# Swapping side chains on a minibinder for a DUF6751 protein

The target is a DUF6751 family protein from Bacillota.

Target sequence: MKFNENITLYNAYYDKTSDALKYRRTYIRGVSFQGKRALSSASKDLLANDNAYNIYIPFNADIEDKIYVRPKEYEKLSEAEKEKYFTFNNDDKIVKGIIDFELTGRKPNNIAYLENSYDDVVNITSISINDYCSEKLRHWKVGAK

Starting binder: NYAGMTRRERIEAQLREAPELFRKSLAVLPDYGAFFSPEERAALLVETERLHRERVARLRRELAA

A model of the two together, with the target as the first chain:
């Protein structure tokens, strides 16, 4: 099975109470986490350490029973409502695997510590929603680096 | 969107939409082909064609009922 990988998603949002950017963690199971350069070995004439990724997330992946909403709709949700939803947006972080790291923005639970502690921390750079197709082919295609 | 349509109108619209849905399904297969073997890609194509034929056949039966 090609969709046998898991990721940890951190949705960024502004918290007015703390006047700070905060994150809400979601575990997503049943994805494909692919390096863009893993698709072509013929591109070996460049530095092969470019860490751009495509993450393919089928609509039937296990996403903690959360409901997808688009980024602008996610921002409108209350703190309590955000518990039930997720999105994909450019400020969001993805880590390969299921990690028990609460990203609060305060040391030692900040982005610097996350990036120093885990090898595969990436930032979302693009999002495609492929939903006008056969049901079994519907997915999010998330670009990250 | 089928709002305001009768059952018959909805089915007829879905039949008219089926070829484009099929073309779009084929257009997303390269997303899967990037990490599938040639054999797996061929199987995905066969399955996609089968699901399209079954969808059209089901809609035609529902229209005739």

Every structure and effect described here is a model's prediction, plausible but untested by experiment.

## Tyrosine 32 to phenylalanine, alanine 34 to arginine

The binder's Tyr32 touches target Phe3 and hydrogen-bonds to target His139 and the Leu137 backbone, while its Ala34 has no steady partner. What happens when both change?

Result: A large predicted gain makes this the current lead. Phe32 gives up the hydrogen bonds but nestles among target Phe3, Tyr56, Pro58, Leu137 and His139, and Arg34 hydrogen-bonds to that Tyr56. This mostly nonpolar patch may prefer a ring without a hydroxyl, though either swap could be responsible.

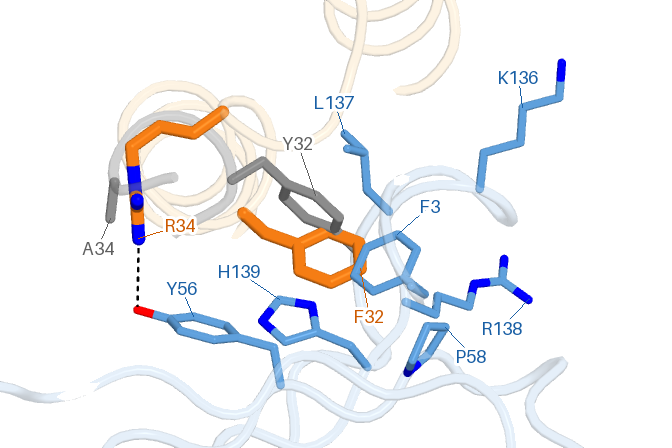
Tyrosine 32 to phenylalanine and alanine 34 to arginine, with old side chains gray, new ones orange, and target residues including Tyr56 and His139 blue. These views use one predicted model apiece and draw its polar contacts as dashes; the text counts only contacts that most of the models share.

## Phenylalanine 32 to tyrosine, phenylalanine 36 to leucine

Phe32 occupies that patch, and Phe36, in the binder's loop, leans on target Lys136 and Leu137. What if the hydroxyl returns and the loop residue shrinks?

Result: The pair is predicted to be deleterious. Tyr32 misses target Pro58 without regaining its hydrogen bonds, and Leu36 only grazes target Leu137. Both positions seem to pack less well.

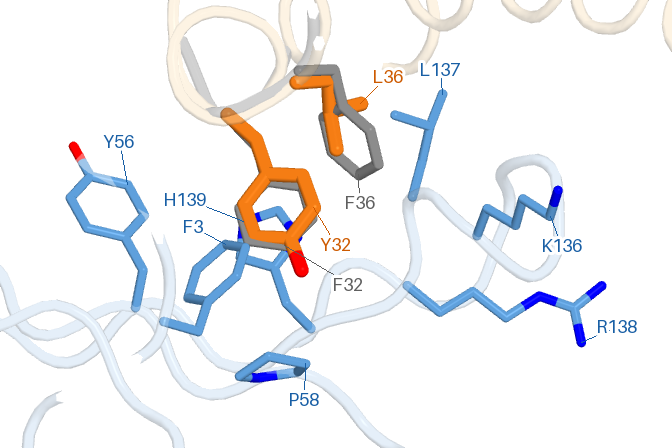
Phenylalanine 32 to tyrosine and phenylalanine 36 to leucine, near target Pro58 and Leu137.

## Lysine 24 to serine, phenylalanine 32 to serine, phenylalanine 35 to leucine

Lys24 rests on target Tyr132, Phe32 fills its patch, and Phe35 meets target Lys2, Phe3, Ser32, Gln34 and Tyr56. How do smaller side chains fare?

Result: The predicted loss is large. The binder docks differently, with Ser24 hydrogen-bonding to target His139 and neither Ser32 nor Leu35 of the binder holding a steady contact. Removing both rings probably dislodges the first helix.

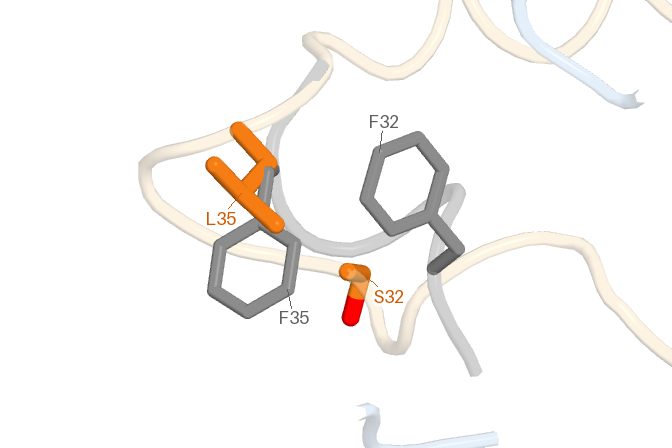
Phenylalanine 32 to serine and phenylalanine 35 to leucine, with the old binder overlaid on the new pose.

## Glutamate 47 to leucine, arginine 55 to isoleucine

On the binder's second helix, Glu47 lies against target Ser134 and Arg55 brushes target Tyr132. Do nonpolar replacements suit these spots?

Result: They are predicted to be strongly deleterious, and the binder has no reliable placement. This edge of the interface may prefer polar side chains.

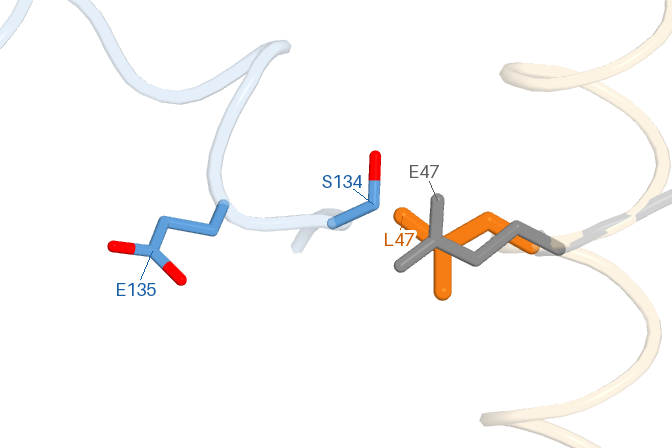
Glutamate 47 to leucine, overlaid on the earlier pose near target Ser134 and Glu135.

## Aspartate 31 to glutamate, phenylalanine 36 to histidine

Asp31 hydrogen-bonds to target Tyr56 and forms a salt bridge with target Lys141, while Phe36 meets target Lys136 and Leu137. What do a longer acid and a more polar ring bring?

Result: They bring a large predicted loss. Glu31 keeps both polar links, but His36 only skims target Met1 and Lys136. Weaker loop packing is a plausible cause, although the longer acid may also fit awkwardly.

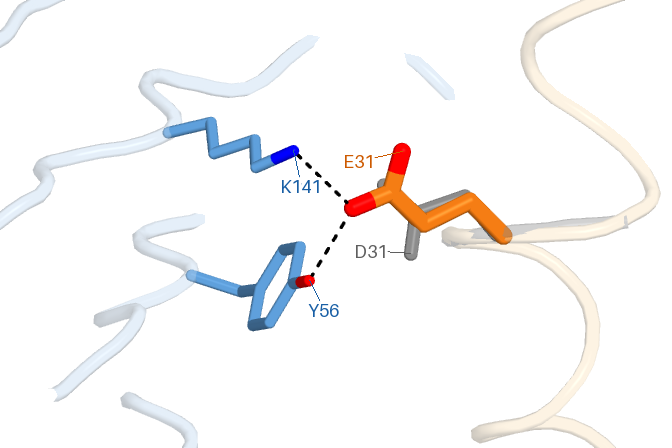
Aspartate 31 to glutamate, beside target Tyr56 and Lys141.

## Leucine 21 to alanine, phenylalanine 35 to serine, phenylalanine 36 to aspartate

Leu21 touches target Tyr132, Phe35 covers the surface around target Phe3, and Phe36 meets target Lys136 and Leu137. What if all three shrink?

Result: A large predicted loss follows, with no dependable docking. Stripping so much hydrophobic surface at once is the likely reason.

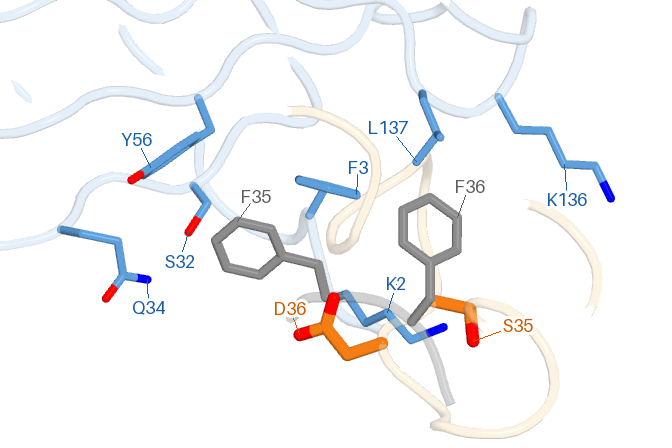
Phenylalanine 35 to serine and phenylalanine 36 to aspartate, overlaid on the earlier pose near target Phe3 and Leu137.

## Glutamate 49 to lysine, leucine 51 to valine

Glu49 has no steady target partner, and Leu51 sits against target Ser134. How does a charge reversal combine with a shorter side chain?

Result: The combination is predicted to be beneficial and becomes the current lead. Val51 still meets target Ser134, and Lys49 stays free. The binder's Phe36 trades target Lys136 for Phe3, while its Ser25 and Val28 shed some packing. These contacts offer no clear explanation.

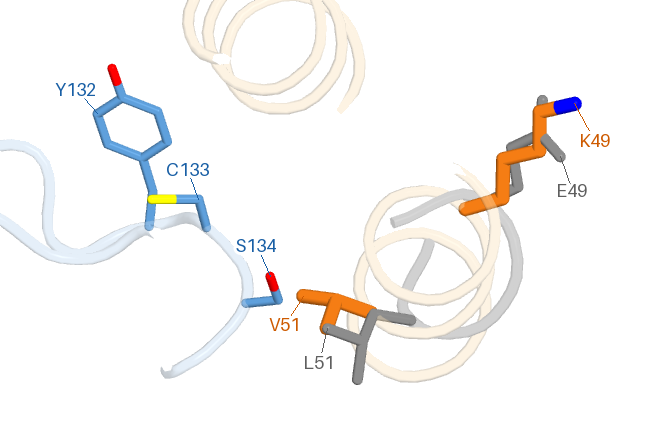
Leucine 51 to valine and glutamate 49 to lysine, with target Tyr132, Cys133 and Ser134.

## Serine 25 to asparagine, phenylalanine 35 to tyrosine, leucine 44 to phenylalanine

Ser25 touches target Tyr132, Phe35 lies by target Phe3 and Tyr56, and Leu44 presses on target Lys136 and Leu137. Is there room for larger residues?

Result: The set is predicted to be strongly deleterious, leaving the binder's position uncertain. Crowding is possible, but no single swap can be blamed.

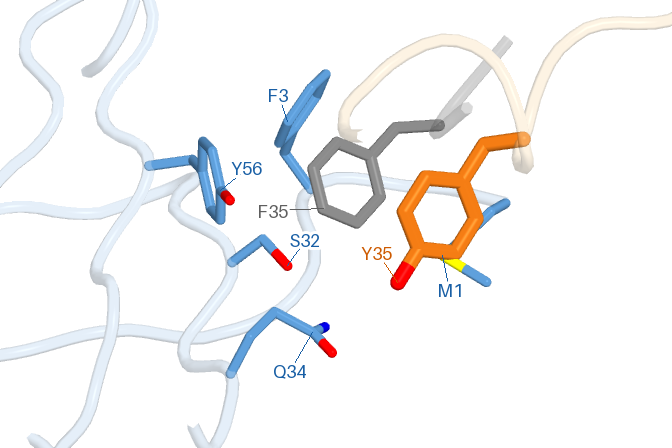
Phenylalanine 35 to tyrosine, overlaid on the earlier pose near target Phe3, Ser32 and Tyr56.

## Serine 25 to leucine, valine 28 to leucine, threonine 48 to arginine

Ser25 meets target Tyr132, Val28 sits on target Leu137 and His139, and Thr48 grazes target Ser134 and Leu137. What does extra reach do here?

Result: The predicted loss is large, and no convincing complex emerges. Small residues at these positions may let the helices approach the target closely.

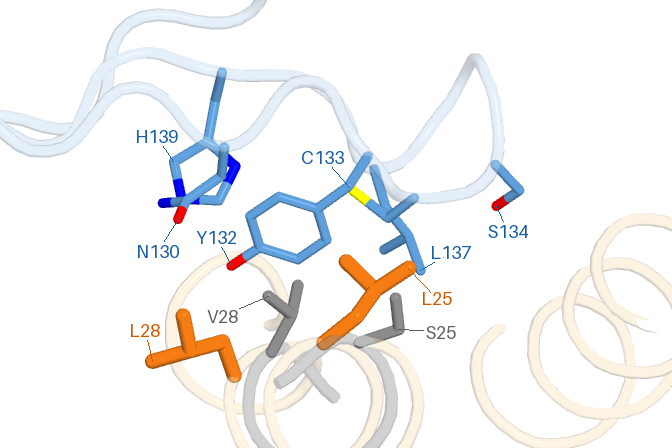
Valine 28 to leucine and serine 25 to leucine, overlaid on the earlier pose near target Tyr132 and Leu137.

## Asparagine 1 to serine, phenylalanine 35 to glycine

Asn1 makes no lasting contact, whereas Phe35 touches target Phe3, Ser32, Gln34 and Tyr56. What follows from changing the tip and removing the ring?

Result: This is a large predicted loss. Gly35 scarcely reaches target Lys2, and the binder shifts, gaining contacts around target Cys133 and Ser134 but pulling its Val28 off target Leu137 and His139. That displacement may matter more than the missing ring itself.

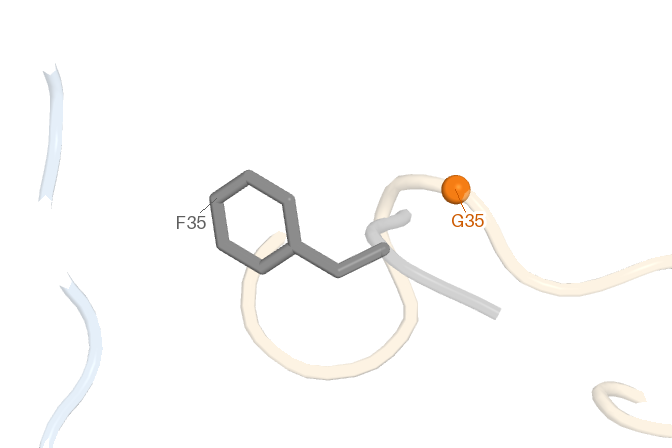
Phenylalanine 35 to glycine, with the old binder overlaid on the new pose.

## Leucine 21 to tyrosine, phenylalanine 32 to tyrosine

Leu21 rests on target Tyr132, and Phe32 fills the patch containing target Pro58. How do tyrosines fare in their place?

Result: They are predicted to be strongly deleterious. Tyr21 keeps its partner, but Tyr32 again misses target Pro58, and Val51 leaves target Ser134. The repetition suggests that the hydroxyl hinders seating of the ring at 32.

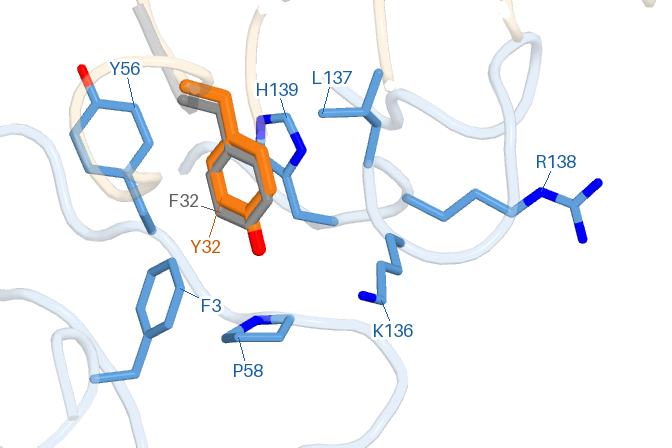
Phenylalanine 32 to tyrosine, among target Phe3, Pro58 and His139.

## Serine 25 to threonine, phenylalanine 35 to tyrosine

Ser25 contacts target Tyr132, and Phe35 spans target Phe3, Ser32, Gln34 and Tyr56. What do an added methyl and hydroxyl change?

Result: They produce a large predicted loss. Thr25 moves to target Cys133, and Tyr35 hydrogen-bonds to target Ser32 but leaves Gln34. The binder's Phe36, Val51 and Arg55 all lose contacts, which probably outweighs the new bond.

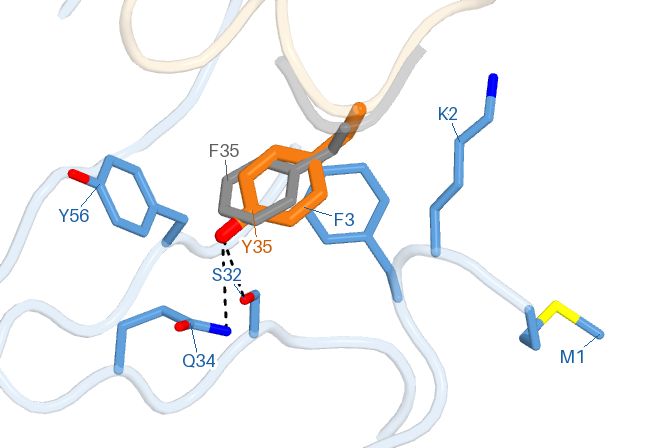
Phenylalanine 35 to tyrosine, beside target Phe3, Ser32 and Gln34.

## Alanine 3 to glutamate, proline 30 to alanine, phenylalanine 35 to glycine

Ala3 and Pro30 have no steady target partners, while Phe35 covers the surface around target Phe3 and Tyr56. How do these swaps work together?

Result: A predicted gain makes this the current lead. Glu3 and Ala30 stay free, and Gly35 brushes target Met1 and Phe3. Val28 adds target Asn130 and Tyr132, and Arg34 reaches target Met1, though Ser25 and Phe36 lose some packing.

Gly35 was also part of a large predicted loss, so context appears to matter. Proline disrupts a helix's backbone hydrogen bonds, and replacing it may help the first helix settle, but no trial isolates that swap.

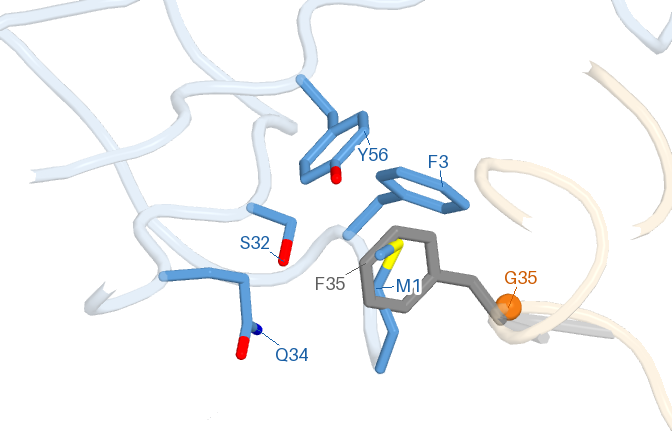
Phenylalanine 35 to glycine, near target Met1, Phe3 and Tyr56.

## Leucine 21 to arginine, valine 51 to alanine

Leu21 lies against target Tyr132, and Val51 against target Ser134. What if the first gains a charge and the second shrinks?

Result: The pair is predicted to be deleterious. Arg21 keeps the packing and hydrogen-bonds to the backbone of target Tyr132, but Arg55 loses its own bond there. Neither Ala51 nor Glu47 holds target Ser134, so the second helix apparently loosens.

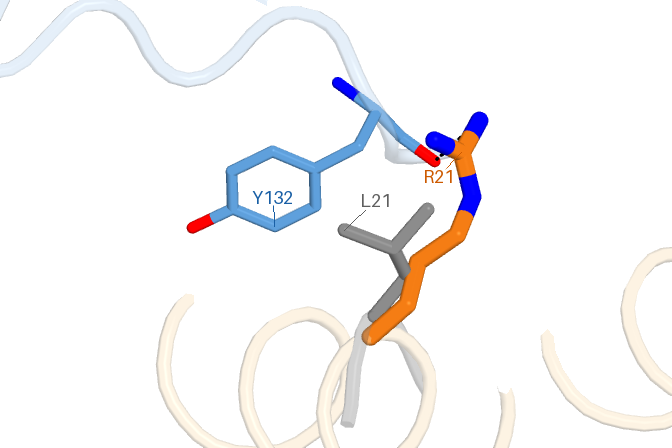
Leucine 21 to arginine, beside target Tyr132.

## Lysine 24 to phenylalanine, serine 25 to lysine, valine 51 to leucine

Lys24 rests on target Tyr132, Ser25 skims target Tyr132 and Cys133, and Val51 meets target Ser134. How does this target loop receive bulkier neighbours?

Result: The model predicts a large loss. Lys25 reaches target Tyr132, but Phe24 and Leu51 make only glancing contacts, and Val28 loses target Tyr132 and His139. The added bulk may prop the helices away.

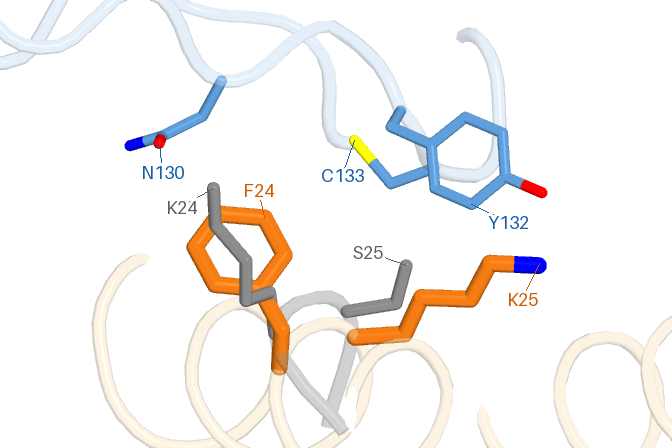
Serine 25 to lysine and lysine 24 to phenylalanine, near target Asn130, Tyr132 and Cys133.

## Arginine 34 to histidine, phenylalanine 36 to valine, arginine 55 to serine

Arg34 touches target Met1, Phe36 grazes target Lys136 and Leu137, and Arg55 hydrogen-bonds to the backbone of target Tyr132. Can shorter residues take their places?

Result: These swaps are predicted to be strongly deleterious, with no trustworthy binding arrangement. The replacements may lack the reach to maintain those contacts.

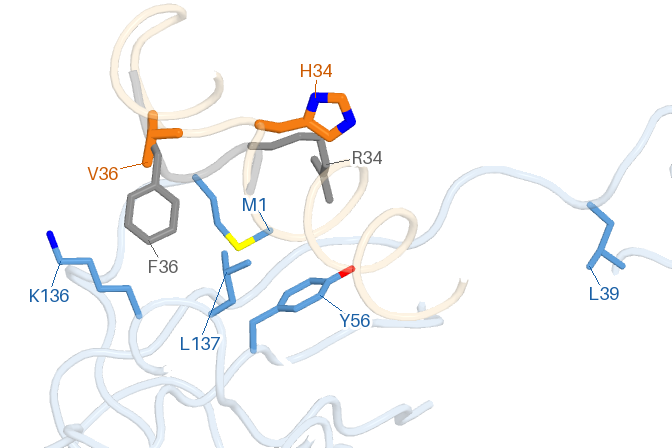
Arginine 34 to histidine and phenylalanine 36 to valine, with target Met1, Lys136 and Leu137.

## Valine 28 to isoleucine, arginine 55 to leucine

Val28 nests among target Asn130, Tyr132, Leu137 and His139, and Arg55 bonds to the target's backbone. What does greater hydrophobicity do?

Result: It comes with a large predicted loss. Ile28 exchanges target Leu137 for Cys133, Leu55 has no steady partner, and Val51 leaves target Ser134. Leucine's side chain cannot donate a hydrogen bond, which may untether the second helix, although Ile28 could also contribute.

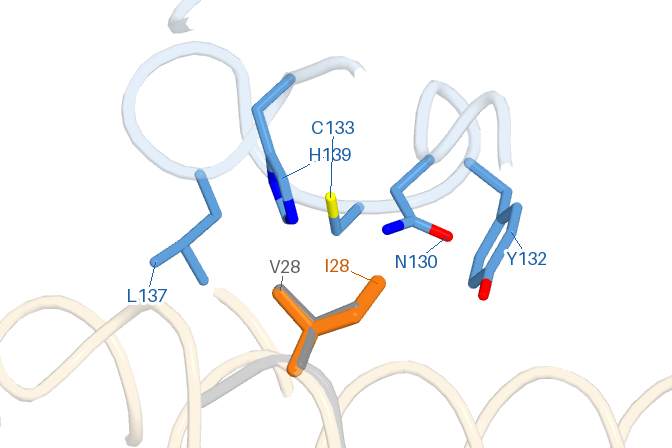
Valine 28 to isoleucine, among target Tyr132, Cys133 and Leu137.

## Valine 28 to methionine, leucine 29 to tryptophan, phenylalanine 32 to glutamine

The binder's Val28, Leu29 and Phe32 all converge on target Leu137. What happens when two grow and the third turns polar?

Result: The predicted loss is large, and the binder cannot be placed with confidence. The swaps probably disrupt a closely fitted hydrophobic cluster.

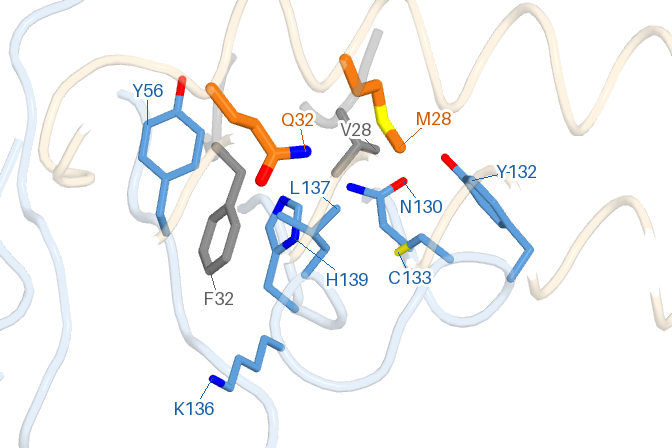
Phenylalanine 32 to glutamine and valine 28 to methionine, overlaid on the earlier pose near target Leu137 and His139.

## The final design

The best design carries tyrosine 32 to phenylalanine, alanine 34 to arginine, glutamate 49 to lysine, leucine 51 to valine, alanine 3 to glutamate, proline 30 to alanine and phenylalanine 35 to glycine. It shows a large predicted gain over the start, with a confidently modelled interface.

Final binder: NYEGMTRRERIEAQLREAPELFRKSLAVLADFGRGFSPEERAALLVETKRVHRERVARLRRELAA

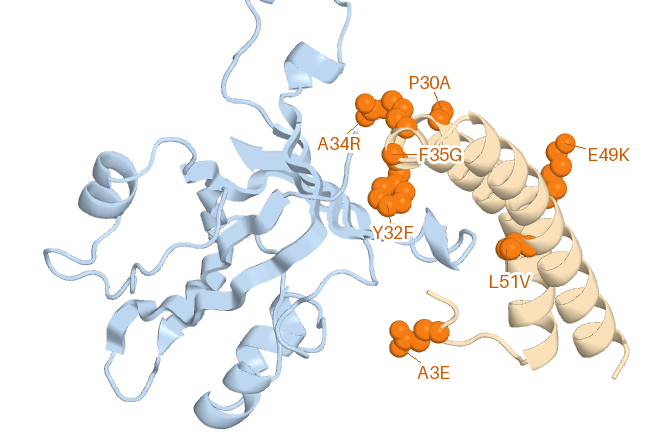
The final complex, with the target pale blue, the binder pale orange, and side chains that differ from the start as orange spheres.

## What this target wants

The predictions favor a compact hydrophobic cluster on the binder's first helix: Val28 and Leu29 against target Leu137, and Phe32 reaching target Phe3, Tyr56, Pro58 and His139. Beside it, the short acid Asp31 pairs with target Tyr56 and Lys141, Leu21 and Lys24 lie against target Tyr132, and Arg34 reaches target Met1. A ring at binder position 35 is dispensable in at least one context.

On the second helix, they favor nonpolar Leu44 against target Lys136 and Leu137, Glu47 and Val51 against target Ser134, and a long hydrogen-bond donor, Arg55, for the backbone of target Tyr132.

Because swaps always come in groups, the cautions are inferences. The predictions disfavor polar residues at binder position 32, extra bulk at 25 and 28, smaller replacements for Phe36, and removal of Arg55. A new hydrogen bond seems a poor trade when it costs contacts elsewhere.